# Substitutions in an antibody Fv against small ubiquitin-related modifier

The target is small ubiquitin-related modifier from Byttnerioideae: MSSSLAKYLPNARVRITIKNQDGQEAYYQMKRTTPLRKLMNAHCSKYSFEPNTVAFLFDGRRLNEDETPEQVKMEDEEEIDCMIHQVGGYGVHSA

The starting Fv, numbered sequentially along each chain: VH: QVQLQESGAELVRPGASVKLSCKASGYTITRNAMNWVKQRPGQGLEWIGNIRARSGDANYNQKFKDKATLTVDKSSNTAYIQLSSPTSEDSAVYYCTRLGVPSSYWGQGTTLTVSA VL: DIQLTQSPALMSASPGEKVTMTCSASSSVDFVYWYQQKPRSSPKPWIYLTSYLASGVPARFSGSGSGTSYSLTISSMEAEDAATYYCQQSETTPYTFGGGTKLELK

Predicted structure:
Amino acid sequence: MSSSLAKYLPNARVRITIKNQDGQEAYYQMKRTTPLRKLMNAHCSKYSFEPNTVAFLFDGRRLNEDETPEQVKMEDEEEIDCMIHQVGGYGVHSA
Amino acid sequence: QVQLQESGAELVRPGASVKLSCKASGYTITRNAMNWVKQRPGQGLEWIGNIRARSGDANYNQKFKDKATLTVDKSSNTAYIQLSSPTSEDSAVYYCTRLGVPSSYWGQGTTLTVSA
Amino acid sequence: DIQLTQSPALMSASPGEKVTMTCSASSSVDFVYWYQQKPRSSPKPWIYLTSYLASGVPARFSGSGSGTSYSLTISSMEAEDAATYYCQQSETTPYTFGGGTKLELK
């Protein structure tokens, strides 16, 4: 069976790296069918981020907490970017 | 340092299939999707599609689904676009790029000219 | 598909002038990305996530906006800022670019 069939298994899991703006990384594993809310909450807790001040991006698309890795077609060992998005762009630069 | 090195300029006759390449260095193309973008002379940018190297799954702009075929070779860290039945409308610069990320990288572009 | 409309298509500015260009989306998006392109060169990442400057981008550039309305501003025009600027969305496939704003030195 090809590896492409693994994403049809009900218990298939993915390894995910979340990268913060400062380059820090955290590593997670979850079922492809589980809502990303759990991952997002764990990451915010780990870094003491206010959940409503960050966005989680996959290939530049903002992830909704009710979406699953399967729904967004995330593959094993891919990356999510965690970024502050409420800054609004009025000349504020992270250093 | 990440680089995306694209193949050299191509001149083809109408209908002669052509395959363009994009070799990555400084990162592994199995991480997140590689994108292809078309730019006709004096025109804007059009997204053709992207591909995830681990599975080979491609996602196409419907405008290009019958024109372009995206593939990857993981062992050479290289992405490809093949253009079928080229016409003068396909004369353009073709870019490979990683879109939508803080560290977006673009190839230098490959100019394709389809002779009249 | 989400259509991005950039305005104006063409503009000029003298050194020291403030420049503002806009990008309107046909439906709401969370972020836009901006690219600078000079003749015979590939697009360069310029502003990501609406407001963050890419590495090496001068501080005179800024980005702002939300929903369907976004802008790129240069606080004081310099000669090297003459280029075409594109906005882009990755909210939904197909990913789309605006038609570009060509900024010329007056």
């Amino acid at each position: 069976m090809s590896s492409s069939l693994a994403k049809y298994l009900p218990n298939a899991r993915v390894r995910i790296t979340i990268k913060n703006q400062d380059g820090q990384e955290a590593y997670y594993q979850m079922k492809r069918t589980t809502p990303l809310r759990k991952l997002m909450n764990a990451h915010c807790s780990k870094y003491s981020f206010e959940p409503n001040t960050v966005a989680f991006l996959f290939d530049g698309r903002r992830l909704n907490e009710d979406e699953t890795p399967e729904q967004v077609k995330m593959e094993d060992e891919e990356e999510i970017d965690c970024m502050i998005h409420q800054v609004g762009g009025y000349g504020v630069h992270s250093a | 340092q990440v680089q995306l090195q694209e193949s050299g300029a191509e001149l083809v006759r109408p209908g002669a299939s052509v395959k363009l390449s994009c070799k990555a260095s400084g990162y592994t193309i199995t991480r997140n999707a590689m994108n292809w973008v078309k730019q006709r002379p004096g025109q804007g940018l059009e997204w053709i599609g992207n591909i995830r190297a681990r599975s080979g799954d491609a996602n196409y702009n419907q405008k290009f689904k019958d024109k372009a075929t995206l593939t990857v070779d993981k062992s050479s860290n290289t992405a490809y676009i093949q253009l079928s039945s080229p016409t003068s409308e396909d004369s353009a610069v073709y870019y490979c790029t990683r879109l939508g990320v803080p560290s977006s990288y673009w190839g230098q572009g490959t100019t394709l000219t389809v002779s009249a | 598909d989400i259509q991005l409309t950039q305005s104006p298509a063409l503009m000029s500015a003298s050194p020291g002038e403030k420049v503002t260009m806009t990008c309107s989306a046909s439906s709401s998006v969370d972020f836009v990305y901006w690219y600078q392109q000079k003749p015979r060169s590939s697009p360069k990442p310029w502003i990501y996530l609406t407001s963050y400057l890419a590495s090496g981008v001068p501080a005179r550039f800024s980005g702002s906006g939300s929903g369907t309305s976004y802008s790129l501003t240069i606080s004081s025009m310099e000669a090297e800022d003459a280029a075409t600027y594109y906005c882009q969305q990755s909210e939904t496939t197909p990913y789309t670019f605006g038609g570009g704003t060509k900024l010329e030195l007056k």

Every structure and outcome here is computed, not measured.

## Heavy Asn32Leu, Ser55Tyr and Asp57Glu

With leucine, tyrosine and glutamate in place of heavy Asn32, Ser55 and Asp57, does the antibody become less sticky? Yes, far less, by prediction.

Originally, these residues hydrogen-bond to target Glu79 and Glu75 and form a salt bridge with target Lys7, respectively. The mutant cannot be placed reliably, so the cause is uncertain. The starting design remains the current lead.

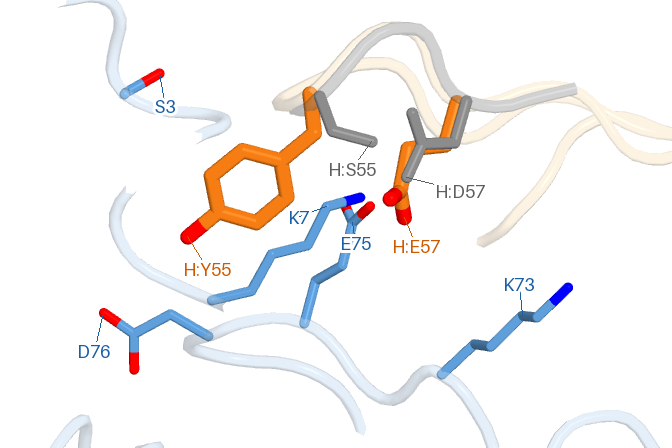
Heavy Tyr55 and Glu57 are overlaid on the earlier pose near target Lys7 and Glu75, with old side chains gray, new ones orange and target residues blue. Only one of the repeated predictions is pictured each time, with dashes for its possible hydrogen bonds; a bond that most other predictions lack is treated as absent in the text.

## Heavy Arg54Gly and light Asp30Glu

Is binding stronger or weaker with glycine in place of heavy Arg54 and glutamate in place of light Asp30? Stronger, the prediction says, and both carry forward.

Arginine's contacts with target Asp76 and Glu77 give way to a backbone hydrogen bond with target Glu75, which also gains a salt bridge from heavy Arg52. Light Glu30 keeps the bridge to target Arg62. Glycine may let the loop settle better, though neither substitution is tested alone.

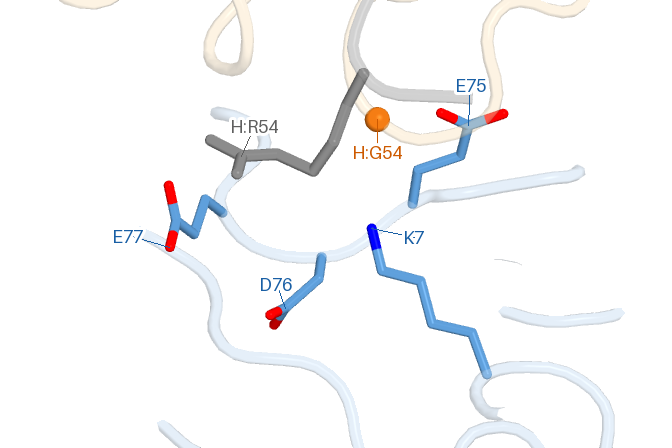
Glycine replaces heavy Arg54 near target Glu75, Asp76 and Glu77.

## Heavy Gly54Ser, light Ser55His and Ser90Gly

Serine in place of heavy Gly54, with histidine and glycine in place of light Ser55 and Ser90: gain, loss or wash? A predicted loss.

Heavy Ser54 hydrogen-bonds to target Glu78, but heavy Arg52 loses its bridges to target Asp59 and Glu75. Light Gly90 gives up packing against target Gly60, and light His55 only grazes the target. The lost contacts plausibly outweigh the new.

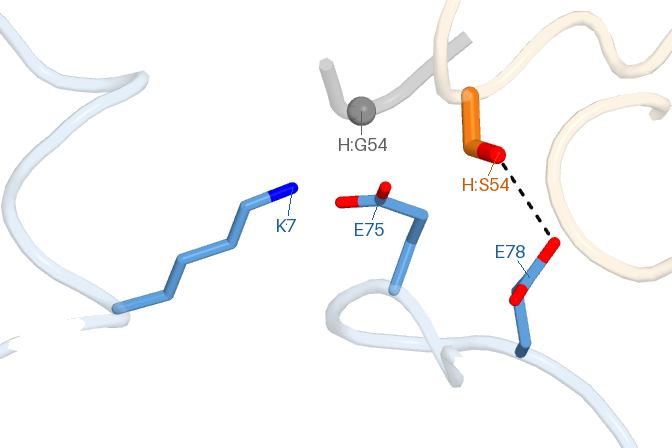
Serine replaces heavy Gly54 near target Glu75 and Glu78.

## Light Glu30Asp and Tyr95Lys

Does affinity rise or fall with aspartate and lysine in place of light Glu30 and Tyr95? Neither; predicted affinity holds, and the current lead stays.

Lysine bridges to target Asp59 while heavy Arg52 loses that partner, and the shorter aspartate scarcely reaches target Arg62. Gains and losses appear to cancel.

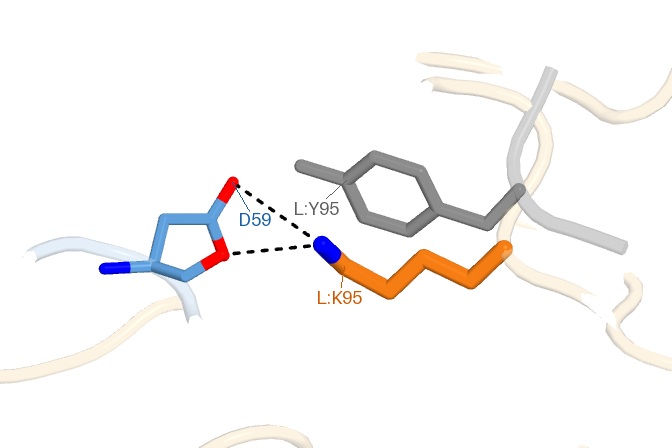
Lysine replaces light Tyr95 near target Asp59.

## Heavy Ser103Tyr and light Ser90Ala

Would tyrosine in place of heavy Ser103 and alanine in place of light Ser90 hurt binding? No, they are predicted to help, and both join the current lead.

Where serine only brushes target Lys19, the longer tyrosine hydrogen-bonds to the backbone of target Gln21. Alanine keeps the packing against target Gly60 without a hydroxyl. Either could contribute.

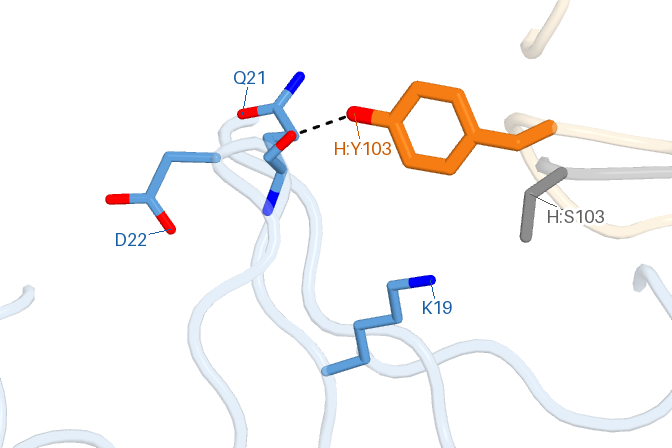
Tyrosine replaces heavy Ser103 near target Lys19 and Gln21.

## Light Glu30Asp and Ser51Lys

With aspartate and lysine in place of light Glu30 and Ser51, is the mutant less sticky? No, it is modelled as about equally sticky, and is set aside.

The bridge to target Arg62 disappears, while lysine trades a glancing contact with target Ser94 for one with Gln86. That bridge may matter little.

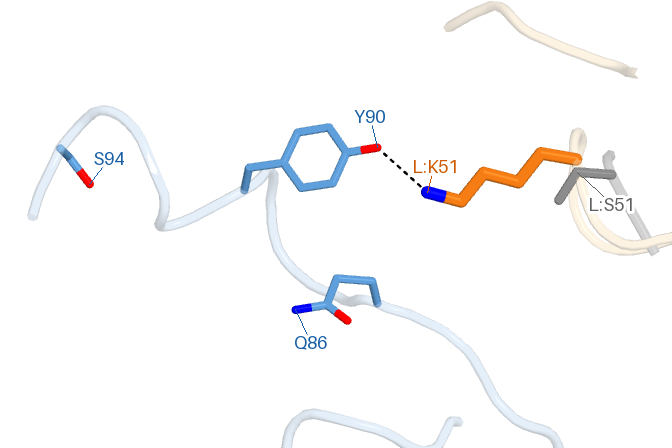
Lysine replaces light Ser51 near target Gln86 and Ser94.

## Heavy Gly100Ser and light Glu91Lys

Do serine in place of heavy Gly100 and lysine in place of light Glu91 make a stronger binder or a weaker one? A weaker one, as computed.

Serine gains a hydrogen bond to target Asp81, but light Ala90 stops packing against target Gly60. Lysine loses glutamate's faint contact with target Arg61, possibly through charge repulsion.

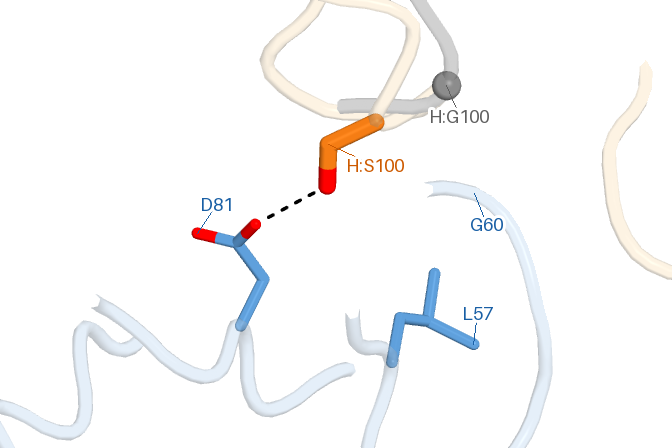
Serine replaces heavy Gly100 near target Gly60 and Asp81.

## Heavy Tyr103Pro and light Glu30Asp

Proline in place of heavy Tyr103, aspartate in place of light Glu30: gain, loss or wash? A large predicted loss.

Their links to target Gln21 and Arg62 vanish, the pose shifts, and heavy Arg52 leaves target Phe58 and Asp59. Since this aspartate appears in two neutral mutants, suspicion falls on proline, which restricts the backbone.

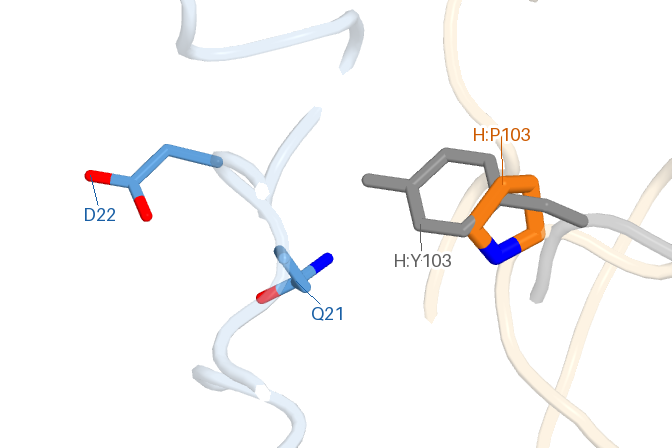
Proline replaces heavy Tyr103 near target Gln21 and Asp22.

## Heavy Asp57Glu and light Tyr95Trp

Is affinity gained or lost with glutamate in place of heavy Asp57 and tryptophan in place of light Tyr95? Lost, according to the prediction.

Glutamate, like aspartate, holds a negative charge near target Glu75, while tryptophan packs more fully against target Asp59. These contacts do not explain the decline.

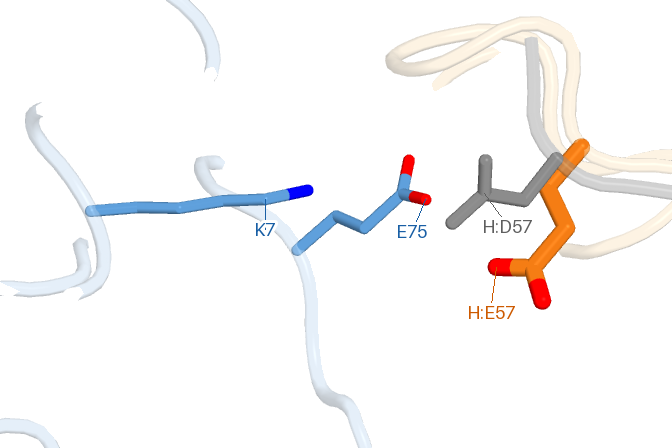
Glutamate replaces heavy Asp57 near target Lys7 and Glu75.

## Heavy Gly100Ser and Ser104Thr, light Ser51Lys

Would serine and threonine in place of heavy Gly100 and Ser104, with lysine in place of light Ser51, hurt? No, they are expected to help, and all three carry forward.

None makes firm contact before or after, but heavy Leu99 now rests against target Asp59 and Gly60, and heavy Val101 against target Leu57. The benefit may come from loop shape. The serine and lysine appear earlier in mutants that bring no gain, so context may matter.

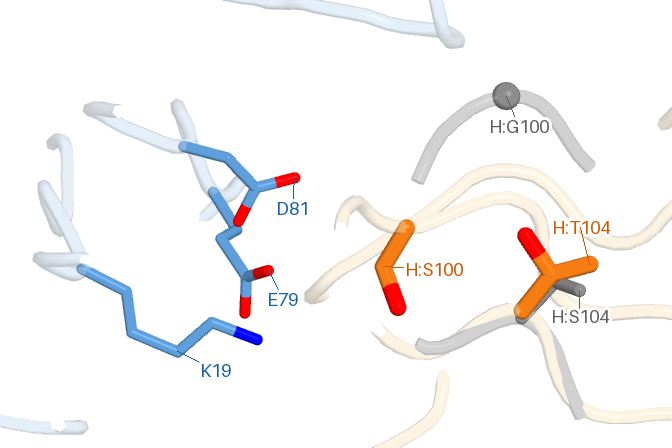
Heavy Ser100 and Thr104 appear with target Lys19, Glu79 and Asp81, the old binder overlaid on the new pose.

## Heavy Asn32Tyr and light Leu49Tyr

With tyrosine in place of both heavy Asn32 and light Leu49, does the antibody become less sticky? Yes, predicted binding drops sharply.

The tyrosines add packing and hydrogen bonds to target Glu79 and Asp81. However, heavy Arg98 loses its bridge to target Glu79, and heavy Arg31 leaves target Thr17. The rings may displace more valuable contacts.

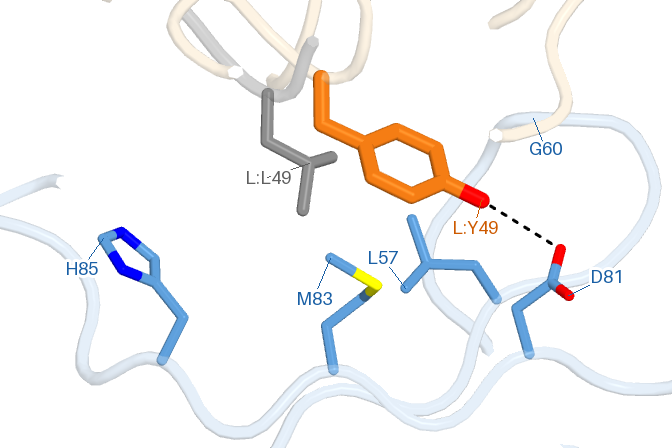
Tyrosine replaces light Leu49 near target Leu57, Asp81 and Met83.

## Heavy Arg31Lys and Val101His

Is the mutant with lysine and histidine in place of heavy Arg31 and Val101 a stronger or weaker binder? Far weaker, as modelled.

Lysine preserves the bridges to target Glu25 and Glu79. Histidine loses valine's packing against target Leu57 and Met83 and its backbone hydrogen bond to Asp81, and heavy Leu99 also disengages. A polar ring probably suits this hydrophobic patch poorly, though lysine may share the blame.

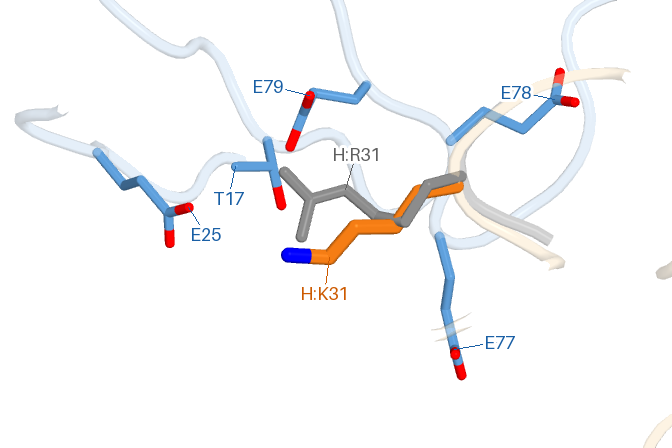
Lysine replaces heavy Arg31 near target Thr17, Glu25 and Glu79.

## Heavy Arg31His and Gly54Leu

Histidine and leucine in place of heavy Arg31 and Gly54: gain, loss or wash? A steep computed loss.

Histidine, mostly uncharged, hydrogen-bonds to target Glu79 but forms neither of arginine's salt bridges. Leucine lies against target Glu75 and Asp76 without glycine's backbone hydrogen bond. Packing seems poor compensation on this acidic surface.

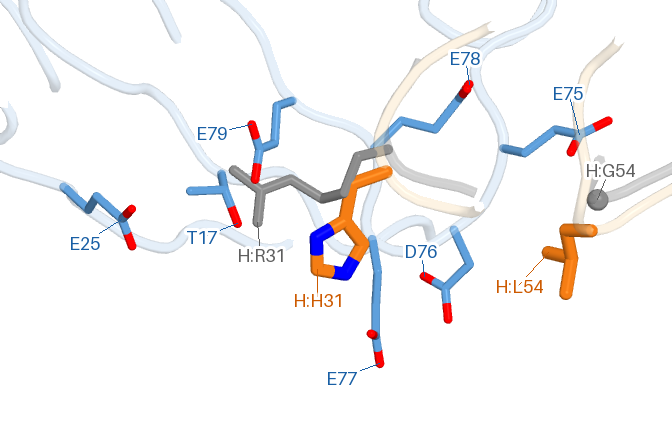
Histidine and leucine replace heavy Arg31 and Gly54 near target Glu25, Glu75 and Glu79.

## Heavy Arg31Val and Gly54Ser, light Tyr33Phe

Does affinity rise or fall with valine and serine in place of heavy Arg31 and Gly54, and phenylalanine in place of light Tyr33? Predicted affinity falls a long way.

No dependable pose emerges. Chemistry suggests two costs: valine cannot form salt bridges, and phenylalanine lacks the hydroxyl that presumably bonds to target Gly60's backbone.

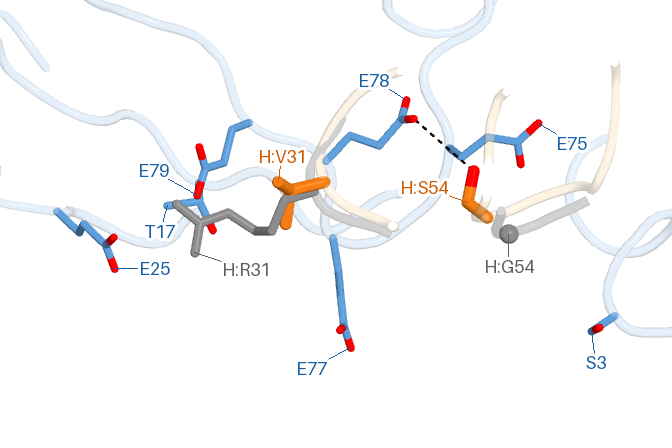
Valine and serine replace heavy Arg31 and Gly54, shown with target Glu25, Glu75 and Glu79.

## Heavy Ser100Val and Val101Arg

Would valine and arginine in place of heavy Ser100 and Val101 hurt binding? Yes, they are predicted to.

The new valine takes over heavy Leu99's packing against target Asp59 and Gly60. Arginine bridges to target Asp81 but abandons Leu57 and Met83, again suggesting that hydrophobic contact matters here.

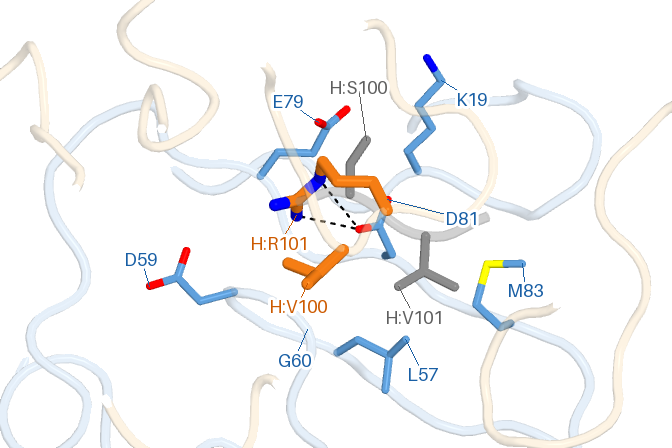
Valine and arginine replace heavy Ser100 and Val101 near target Leu57, Gly60 and Asp81.

## Heavy Arg31Ile, Gly54Arg and Ser55Phe

With isoleucine, arginine and phenylalanine in place of heavy Arg31, Gly54 and Ser55, is the mutant less sticky? Yes, much less, by prediction.

Its position on the target is uncertain. It lacks the charge that pairs with target Glu25 and Glu79 and the hydroxyl that bonds to target Glu75, both plausible costs.

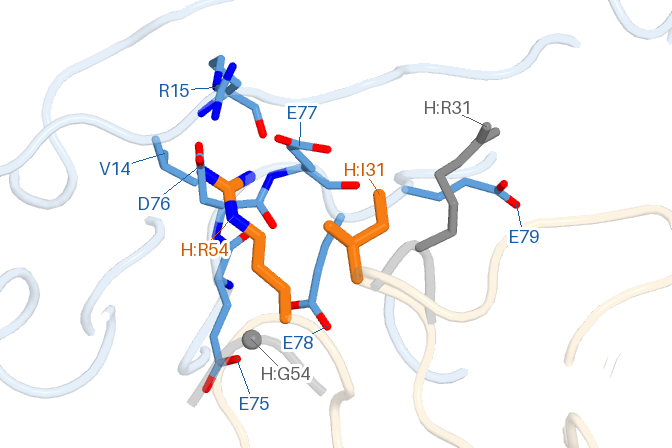
Heavy Ile31 and Arg54 are overlaid on the earlier pose near target Glu75, Glu77 and Glu79.

## Heavy Leu99Phe and light Tyr48Ser

Is binding stronger or weaker with phenylalanine in place of heavy Leu99 and serine in place of light Tyr48? Neither; it is computed as about equal, and the current lead stays.

Phenylalanine covers target Asp59 and Gly60 as leucine does. Serine drops tyrosine's hydrogen bond to target Gln21, perhaps offset by new ones from heavy Ser100 to target Lys19 and Glu79.

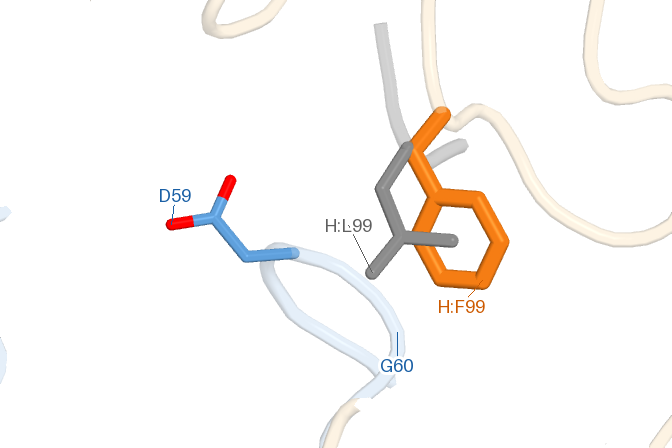
Phenylalanine replaces heavy Leu99 near target Asp59 and Gly60.

## What this target wants

The best design overall is: VH: QVQLQESGAELVRPGASVKLSCKASGYTITRNAMNWVKQRPGQGLEWIGNIRAGSGDANYNQKFKDKATLTVDKSSNTAYIQLSSPTSEDSAVYYCTRLSVPYTYWGQGTTLTVSA VL: DIQLTQSPALMSASPGEKVTMTCSASSSVEFVYWYQQKPRSSPKPWIYLTKYLASGVPARFSGSGSGTSYSLTISSMEAEDAATYYCQQAETTPYTFGGGTKLELK

It carries heavy Gly54, Ser100, Tyr103 and Thr104 with light Glu30, Lys51 and Ala90, and is predicted to bind far better than the start.

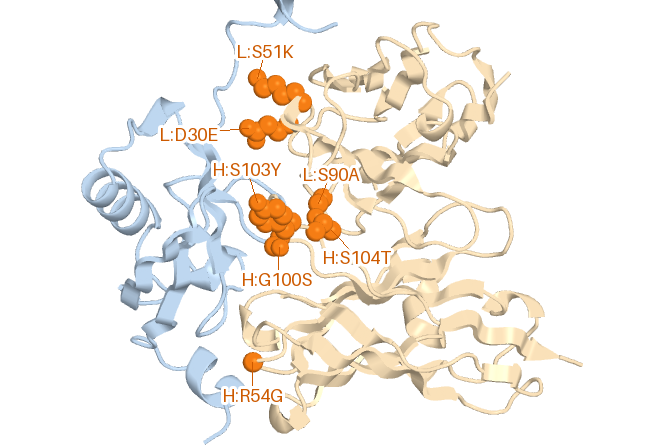
The final complex shows the target in pale blue, the binder in pale orange and the changed side chains as orange spheres.

The predictions favor arginines facing the target's acidic residues: heavy Arg31 at Glu25 and Glu79, heavy Arg52 at Asp59 and Glu78, and heavy Arg98 at Glu79. Beside target Glu75, they favor small residues that hydrogen-bond, heavy Gly54 and Ser55.

Around target Leu57 and Met83, they favor compact hydrophobic side chains: heavy Val101 and Pro102, and light Leu49. Target Gly60 is covered by light Phe31, Tyr33 and Ala90 and by heavy Leu99, where phenylalanine also seems tolerated.

They disfavor mutants that replace heavy Arg31 or Val101, enlarge heavy Gly54 or Ser55, put proline at heavy 103, or put tyrosines at heavy 32 and light 49. Because the substitutions come in groups, each single-position preference is an inference. Throughout, a new contact needs weighing against the ones it displaces.